How do you grip a surface whose main polar handles belong to its backbone? This site on the 3-coathanger stack domain-containing protein from Emticicia soli consists of β-strands and loops, with greasy side chains and a few charges among them. A binder has to satisfy backbone hydrogen bonds that water would otherwise supply, while fitting around those side chains.

The target: PTTKYLNNPTDNISSGSKTYKVGSTIIANNALENSQVNYQAGNAVVLNAGFEVKAGAVFKAEIKACAN

The starting binder, a 94-residue minibinder: SRLADLSDEELERYFAEIARRMIRRQVERLRREGELRPGDRVVADLGPLEKLGPNRYRYSFSMTLKRPSGEELRMVVELFARRDRLPTAIILDN

Computed backbone of the complex, before any changes:
Amino acid sequence: PTTKYLNNPTDNISSGSKTYKVGSTIIANNALENSQVNYQAGNAVVLNAGFEVKAGAVFKAEIKACAN
Amino acid sequence: SRLADLSDEELERYFAEIARRMIRRQVERLRREGELRPGDRVVADLGPLEKLGPNRYRYSFSMTLKRPSGEELRMVVELFARRDRLPTAIILDN
């Protein structure tokens, strides 16, 4: 199982469409703006303090089996 | 408690609490950063919980900051759950 950390400011997303798919857990405190973003994890999506969905963003979070 | 064990009403309350906490964090950030100005309005739309299939659900919410100028800044969040995926769900850390 894979854990992915998405951190402010390195992983901030300011445009486009992105999907992160991991086997176990996404742990995030990054900011999303003017983008369509999907976090897919096999076990958990953890949105820590600092995680932000800002103007123009559409954010999806889901638990999906078998991300490898 | 596991999501599989929740009634539909309990699942909706679970997601509504996540939505309220995300909105509260966002409003607090806007205030702290000086982004809430006189005349601004914050409007939130929560739910309802939508059943997409036997074990699949979607909870959508949005928050819109409306400025007196007519400008609107909006976030939209969609949370998806499956009752057959345990023990975890989408989690907001306090």

The binder's fourth strand pairs with target residues Gly56 to Ala61, its fifth pairs with Val45 and Leu47, and its first helix meets the loop around the target's Val53. Each design mutates the best binder so far, which I call the template. All structures and binding effects here are computed, not observed.

## Design 1: Positions 78, 89 and 90

Predicted binding strength for Glu78→Ser + Ala89→Val + Ile90→Asn is lower than for the template. Originally, Glu78 on the fourth strand lies against the target's Lys60. On the fifth, Ala89 grazes the target and Ile90 rests on its Ala61. The mutant has no reliable docked structure, so the blame can't be divided.

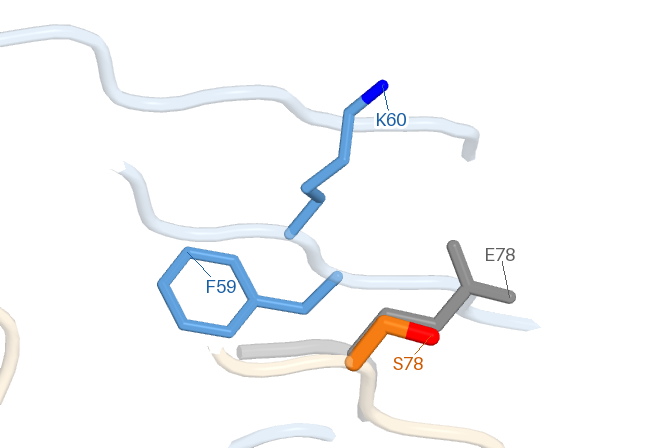
Glu78→Ser near target Phe59 and Lys60, with the old side chain gray, the new one orange and target residues blue. Only one of the repeated predictions is pictured each time, with dashes for its possible hydrogen bonds; only those that persist from model to model count as bonds in the text.

## Design 2: Position 79

I'd call Leu79→Gly a predicted loser for binding. Leu79, on the fourth strand, only brushes the target's Ala61, yet with glycine the binder can't be placed with confidence. Glycine makes strands floppy and leaves a gap where the side chain was, so leucine may be supporting the binder's own structure.

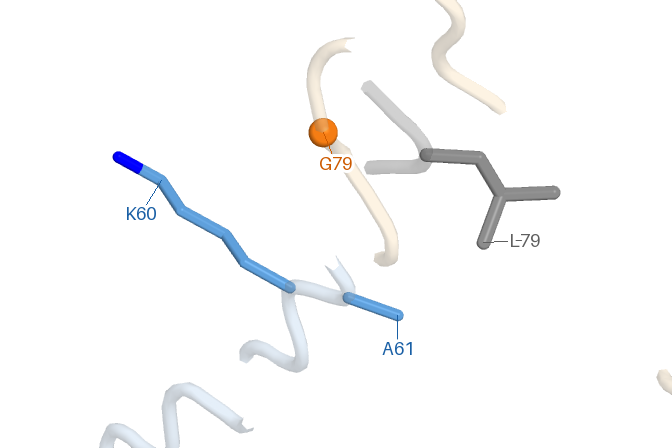
Leu79→Gly near target Lys60 and Ala61.

## Design 3: Positions 75, 80 and 90

Given Met75→Leu + Phe80→Arg + Ile90→Val, the binder is predicted to bind worse. In the template, these strand residues cover the target's Val53, its Lys60 and Glu62, and its Ala61, respectively. No trustworthy complex emerges for the mutant. Lost hydrophobic contact is plausible, but no single mutation can be singled out.

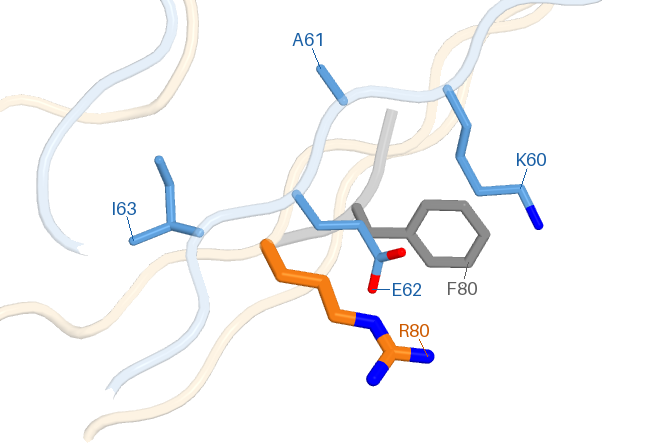
Phe80→Arg beside target Lys60, Ala61, Glu62 and Ile63.

## Design 4: Position 26

The Gln26→Asn variant is predicted to bind more strongly than the template. Both amides reach from the first helix to hydrogen-bond with the backbone of the target's Val53. Asparagine is one carbon shorter and may draw the helix closer: the binder's Met22 now touches Val53 too. Farther off, the binder's Arg85 gains a hydrogen bond to the target's Gly42 backbone. This becomes the template.

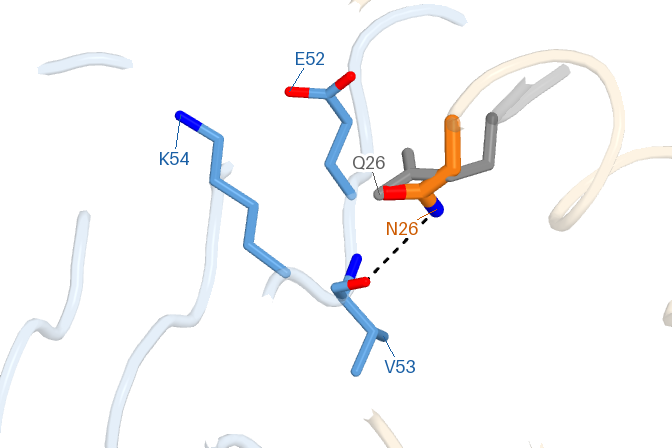
Gln26→Asn beside target Glu52, Val53 and Lys54.

## Design 5: Position 20

Arg20→Leu looks neutral for predicted binding. Neither side chain at this first-helix position keeps up any contact with the target, which may be why trading a charge for a hydrophobe matters so little. The template keeps arginine.

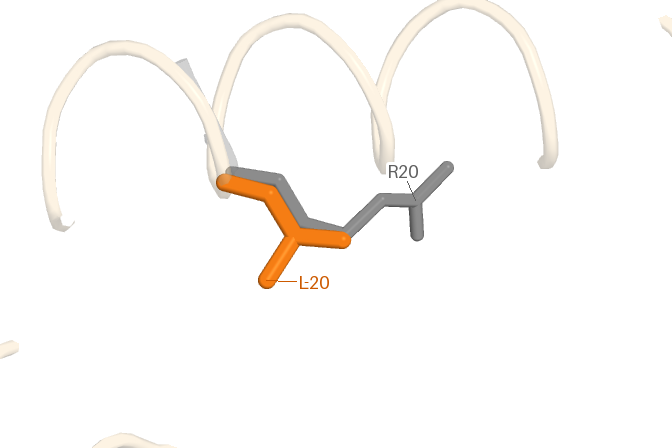
Arg20→Leu, with no target residue near enough to draw.

## Design 6: Position 77

With Val77→Ile, the binder is expected to bind worse. Either residue nestles against the target's Val53 and Phe59 from the fourth strand, but with isoleucine the binder's Met22 loses touch with Val53. The extra carbon may crowd a hydrophobic cluster that is already full. Valine stays.

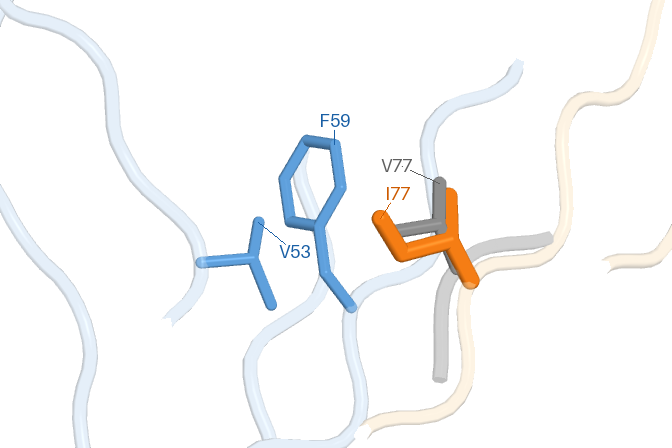
Val77→Ile against target Val53 and Phe59.

## Design 7: Position 93

Computed binding strength for Asp93→Arg is far higher than for the template. In that template, Asp93 at the end of the fifth strand only skims the target's Leu47 and Asn48. Arginine lies against the target's Val46 and makes a backbone hydrogen bond with Leu47. No salt bridge appears, so the benefit probably comes from its long aliphatic stem and firmer strand pairing. The mutation is carried forward.

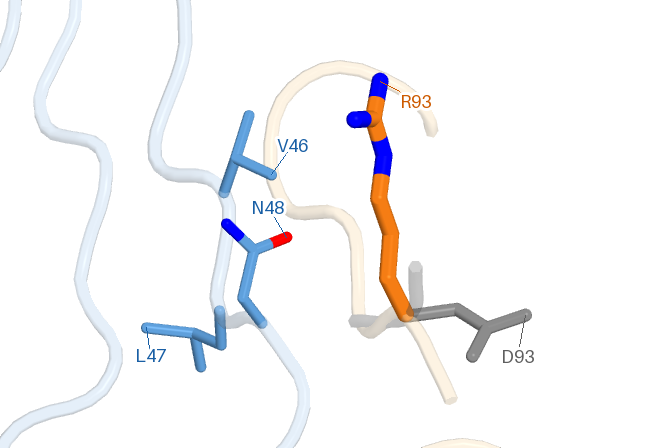
Asp93→Arg alongside target Val46, Leu47 and Asn48.

## Design 8: Position 29

I'd expect Arg29→Asn to be a loser for binding. From the first helix, Arg29 lies across the target's Glu52 and Lys54, forming a salt bridge with Glu52 despite the like charge of Lys54. Asparagine still hydrogen-bonds to Glu52 but cannot pair charges, and the binder's Glu33 now sits near that same acid. Attraction seems to give way to repulsion, and arginine stays.

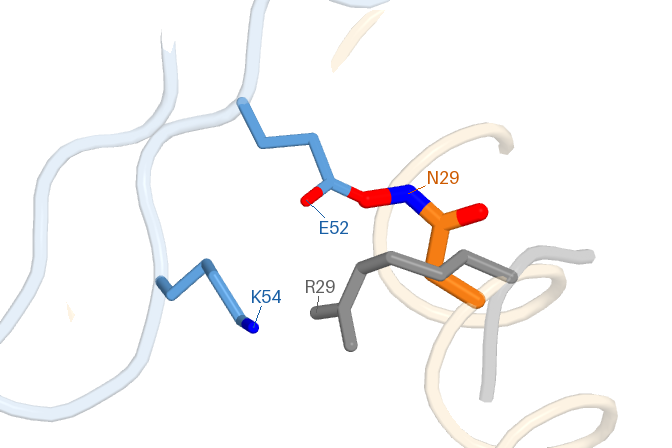
Arg29→Asn facing target Glu52 and Lys54.

## Design 9: Positions 20, 28 and 91

Give the binder Arg20→Leu + Glu28→Arg + Ile91→Ala, and it is predicted to bind better. The two helix positions have no lasting target contact before or after. On the fifth strand, Ala91 gives up isoleucine's contact with the target's Val46 but keeps the backbone bonds to Val45 and Leu47.

These contacts don't explain the gain. Arg20→Leu was neutral on an earlier template, which hints at the other mutations without separating them. All three enter the template.

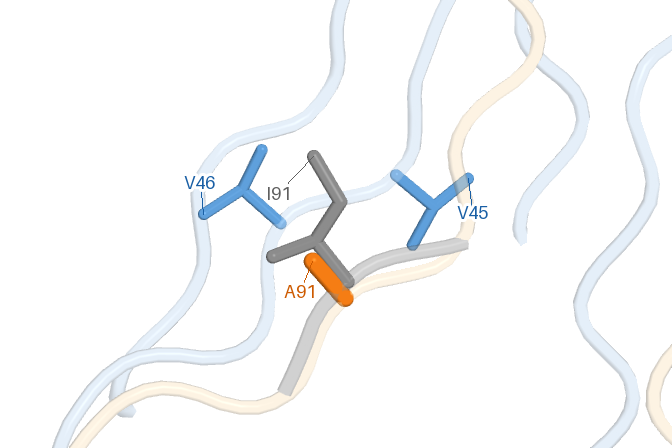
Ile91→Ala next to target Val45 and Val46.

## Design 10: Position 76

Predicted binding for Val76→Pro falls far below the template's. Val76, on the fourth strand, touches the target's Val58 and pairs with the backbone of Ala57 and Phe59. Proline keeps the Val58 and Phe59 contacts, but it has no amide hydrogen to donate, and the Ala57 bond disappears. So does the bond from the binder's Arg74 to the target's Gly56, suggesting that this end of the strand peels away. Proline is rejected.

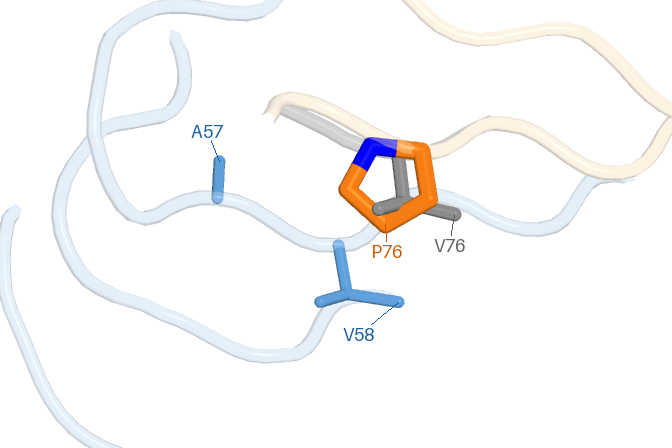
Val76→Pro beside target Ala57 and Val58.

## Design 11: Position 74

I'd call Arg74→Ile a heavy loser for predicted binding. Both residues make the same backbone hydrogen bond from the fourth strand to the target's Gly56, so local contacts offer little explanation. Along the strand, the binder's Glu78 loses its contact and salt bridge with the target's Lys60, perhaps reflecting a shift in how the strand sits. Arginine remains.

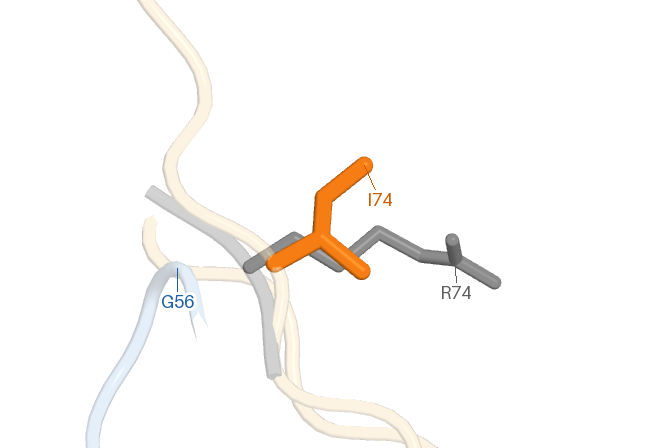
Arg74→Ile near target Gly56.

## Design 12: Position 73

With Leu73→Tyr, the binder is expected to bind about as before. Leucine and tyrosine both just graze the target's Ala55 from the start of the fourth strand. The larger ring apparently finds nothing more to hold, and the template is unchanged.

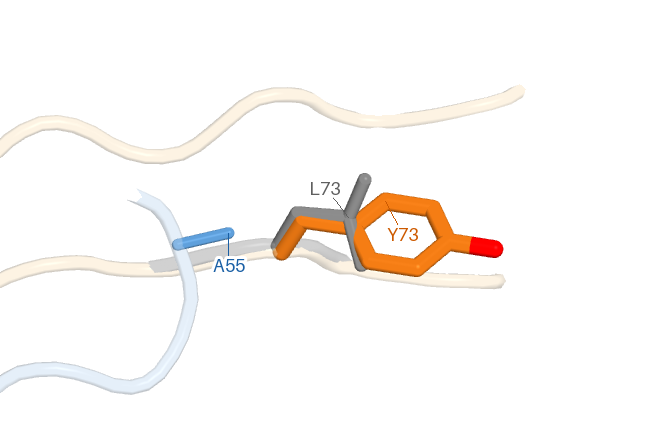
Leu73→Tyr near target Ala55.

## Design 13: Position 78

Modelled binding strength for Glu78→Ser, now on its own, is lower than for the template. Serine preserves the backbone bonds to the target's Phe59 and Ala61, but it is short and uncharged, and loses both the side-chain contact and the salt bridge with Lys60. Strand pairing alone apparently can't supply everything glutamate does, so glutamate stays.

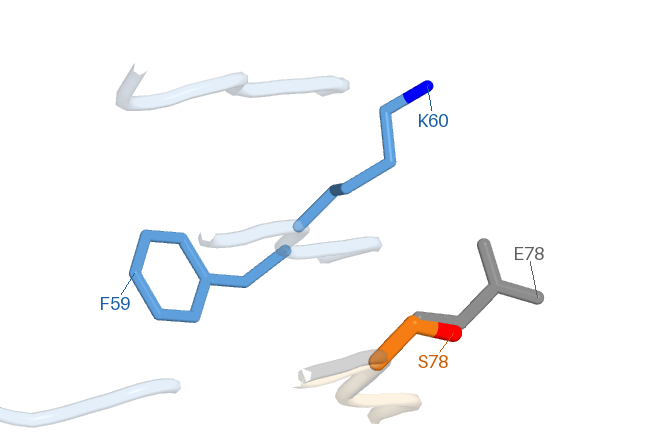
Glu78→Ser beside target Phe59 and Lys60.

## Design 14: Positions 29, 76 and 77

Arg29→Asn + Val76→Phe + Val77→Phe comes out as a predicted loser for binding. Asn29 trades the salt bridge with the target's Glu52 for a hydrogen bond to the Phe51 backbone. The phenylalanines keep the valines' partners, but the binder's Met22 moves from the target's Phe51 and Val53 to Phe59, as if pushed by the added bulk. Arg29→Asn already hurt on an earlier template, so the rings' share is uncertain. None is kept.

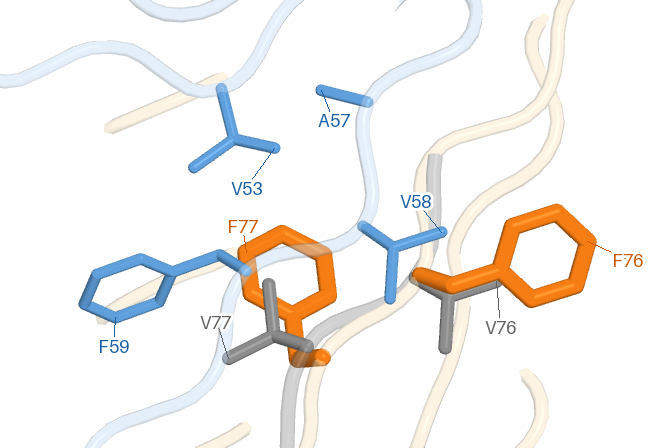
Val76→Phe + Val77→Phe among target Val53, Ala57, Val58 and Phe59.

## Design 15: Position 93

Given Arg93→Phe, the binder is predicted to bind much worse. Arg93 covers the target's Val46 and by now pairs with the backbone of both Leu47 and Ala49. Phenylalanine loses all of that and rests on Asn48 instead. The binder's Arg25 also releases the backbone of the target's Asn48 and Phe51, and the Glu78 salt bridge goes. Hydrophobicity alone seems insufficient here, with a slender, flexible chain fitting better than a ring. Arginine stays.

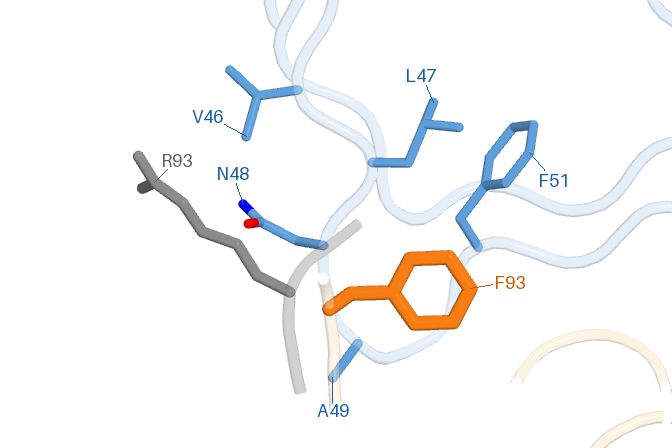
Arg93→Phe near target Val46, Leu47, Asn48, Ala49 and Phe51.

## Design 16: Position 79

Predicted binding strength for Leu79→Asn is far lower than for the template. Leucine's contact with the target's Ala61 is marginal, yet asparagine, like glycine, leaves no dependable docked structure. Both are poor strand formers and remove hydrophobic bulk, which fits a structural role for leucine. It is retained.

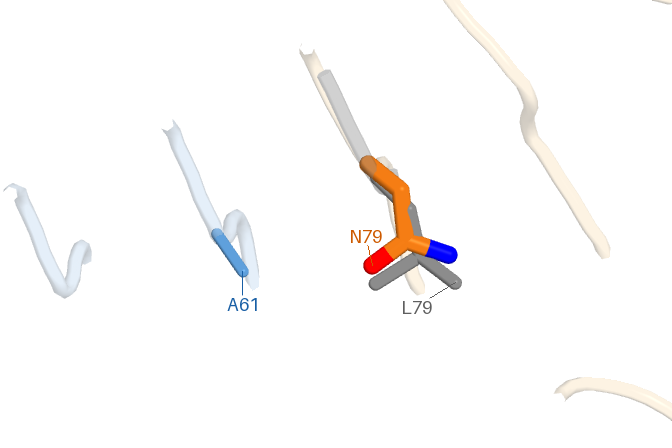
Leu79→Asn near target Ala61.

## Design 17: Positions 29, 76 and 88

I'd expect Arg29→Lys + Val76→Gln + Thr88→Ala to be a big loser for binding. Lys29 keeps the salt bridge to the target's Glu52 but leaves Lys54, Gln76 keeps valine's contacts, and loop position 88 stays clear of the target. Elsewhere, the binder's Met22 slips off the target's Val53, and Glu78 loses its salt bridge to Lys60. Which mutation is responsible is unclear, and none is adopted.

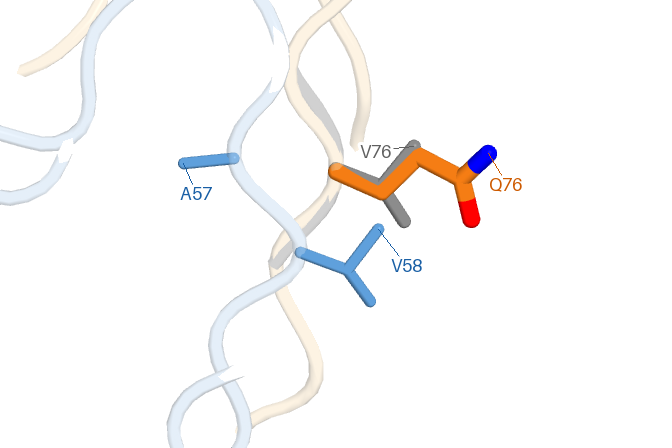
Val76→Gln beside target Ala57 and Val58.

## What this target wants

The best binder is design 9, which carries Arg20→Leu + Gln26→Asn + Glu28→Arg + Ile91→Ala + Asp93→Arg. It has a confidently modelled interface and is predicted to bind far better than the starting binder.

Its sequence: SRLADLSDEELERYFAEIALRMIRRNVRRLRREGELRPGDRVVADLGPLEKLGPNRYRYSFSMTLKRPSGEELRMVVELFARRDRLPTAIALRN

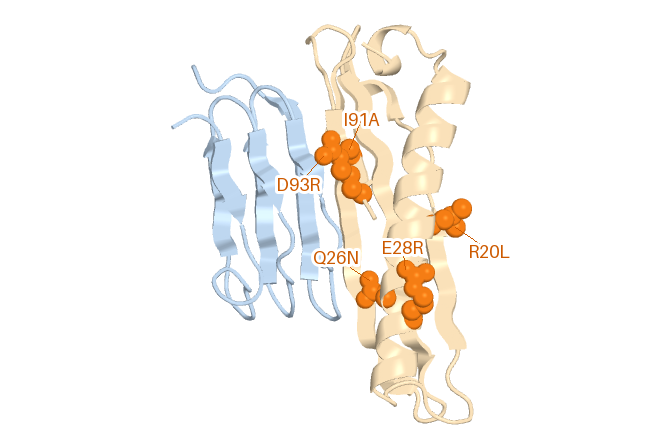
The whole final complex, with the target pale blue, the binder pale orange and side chains that differ from the start as orange spheres.

The predictions favor unbroken backbone pairing on both sides of the site: binder positions 74, 76, 78 and 80 along the target's Gly56 to Ala61, and 89, 91 and 93 along Val45 to Ala49. Alanine suffices at 91, while 93 does best with arginine's long stem over the target's Val46.

Between those strands, they favor a snug hydrophobic fit, with the binder's Met22, Met75 and compact Val77 around the target's Val53, and the short amide of Asn26 holding its backbone. Phe80, Ile90 and Leu92 of the binder add further cover, though none was tested alone. The charges should be complementary, with binder Arg29 opposite target Glu52 and binder Glu78 opposite target Lys60.

The models argue against proline at 76, extra bulk at 77, aspartate or phenylalanine at 93, and short neutral residues in place of either salt bridge. They also favor keeping the binder's Arg74 and Leu79, whose side chains seem to matter more than their few target contacts suggest.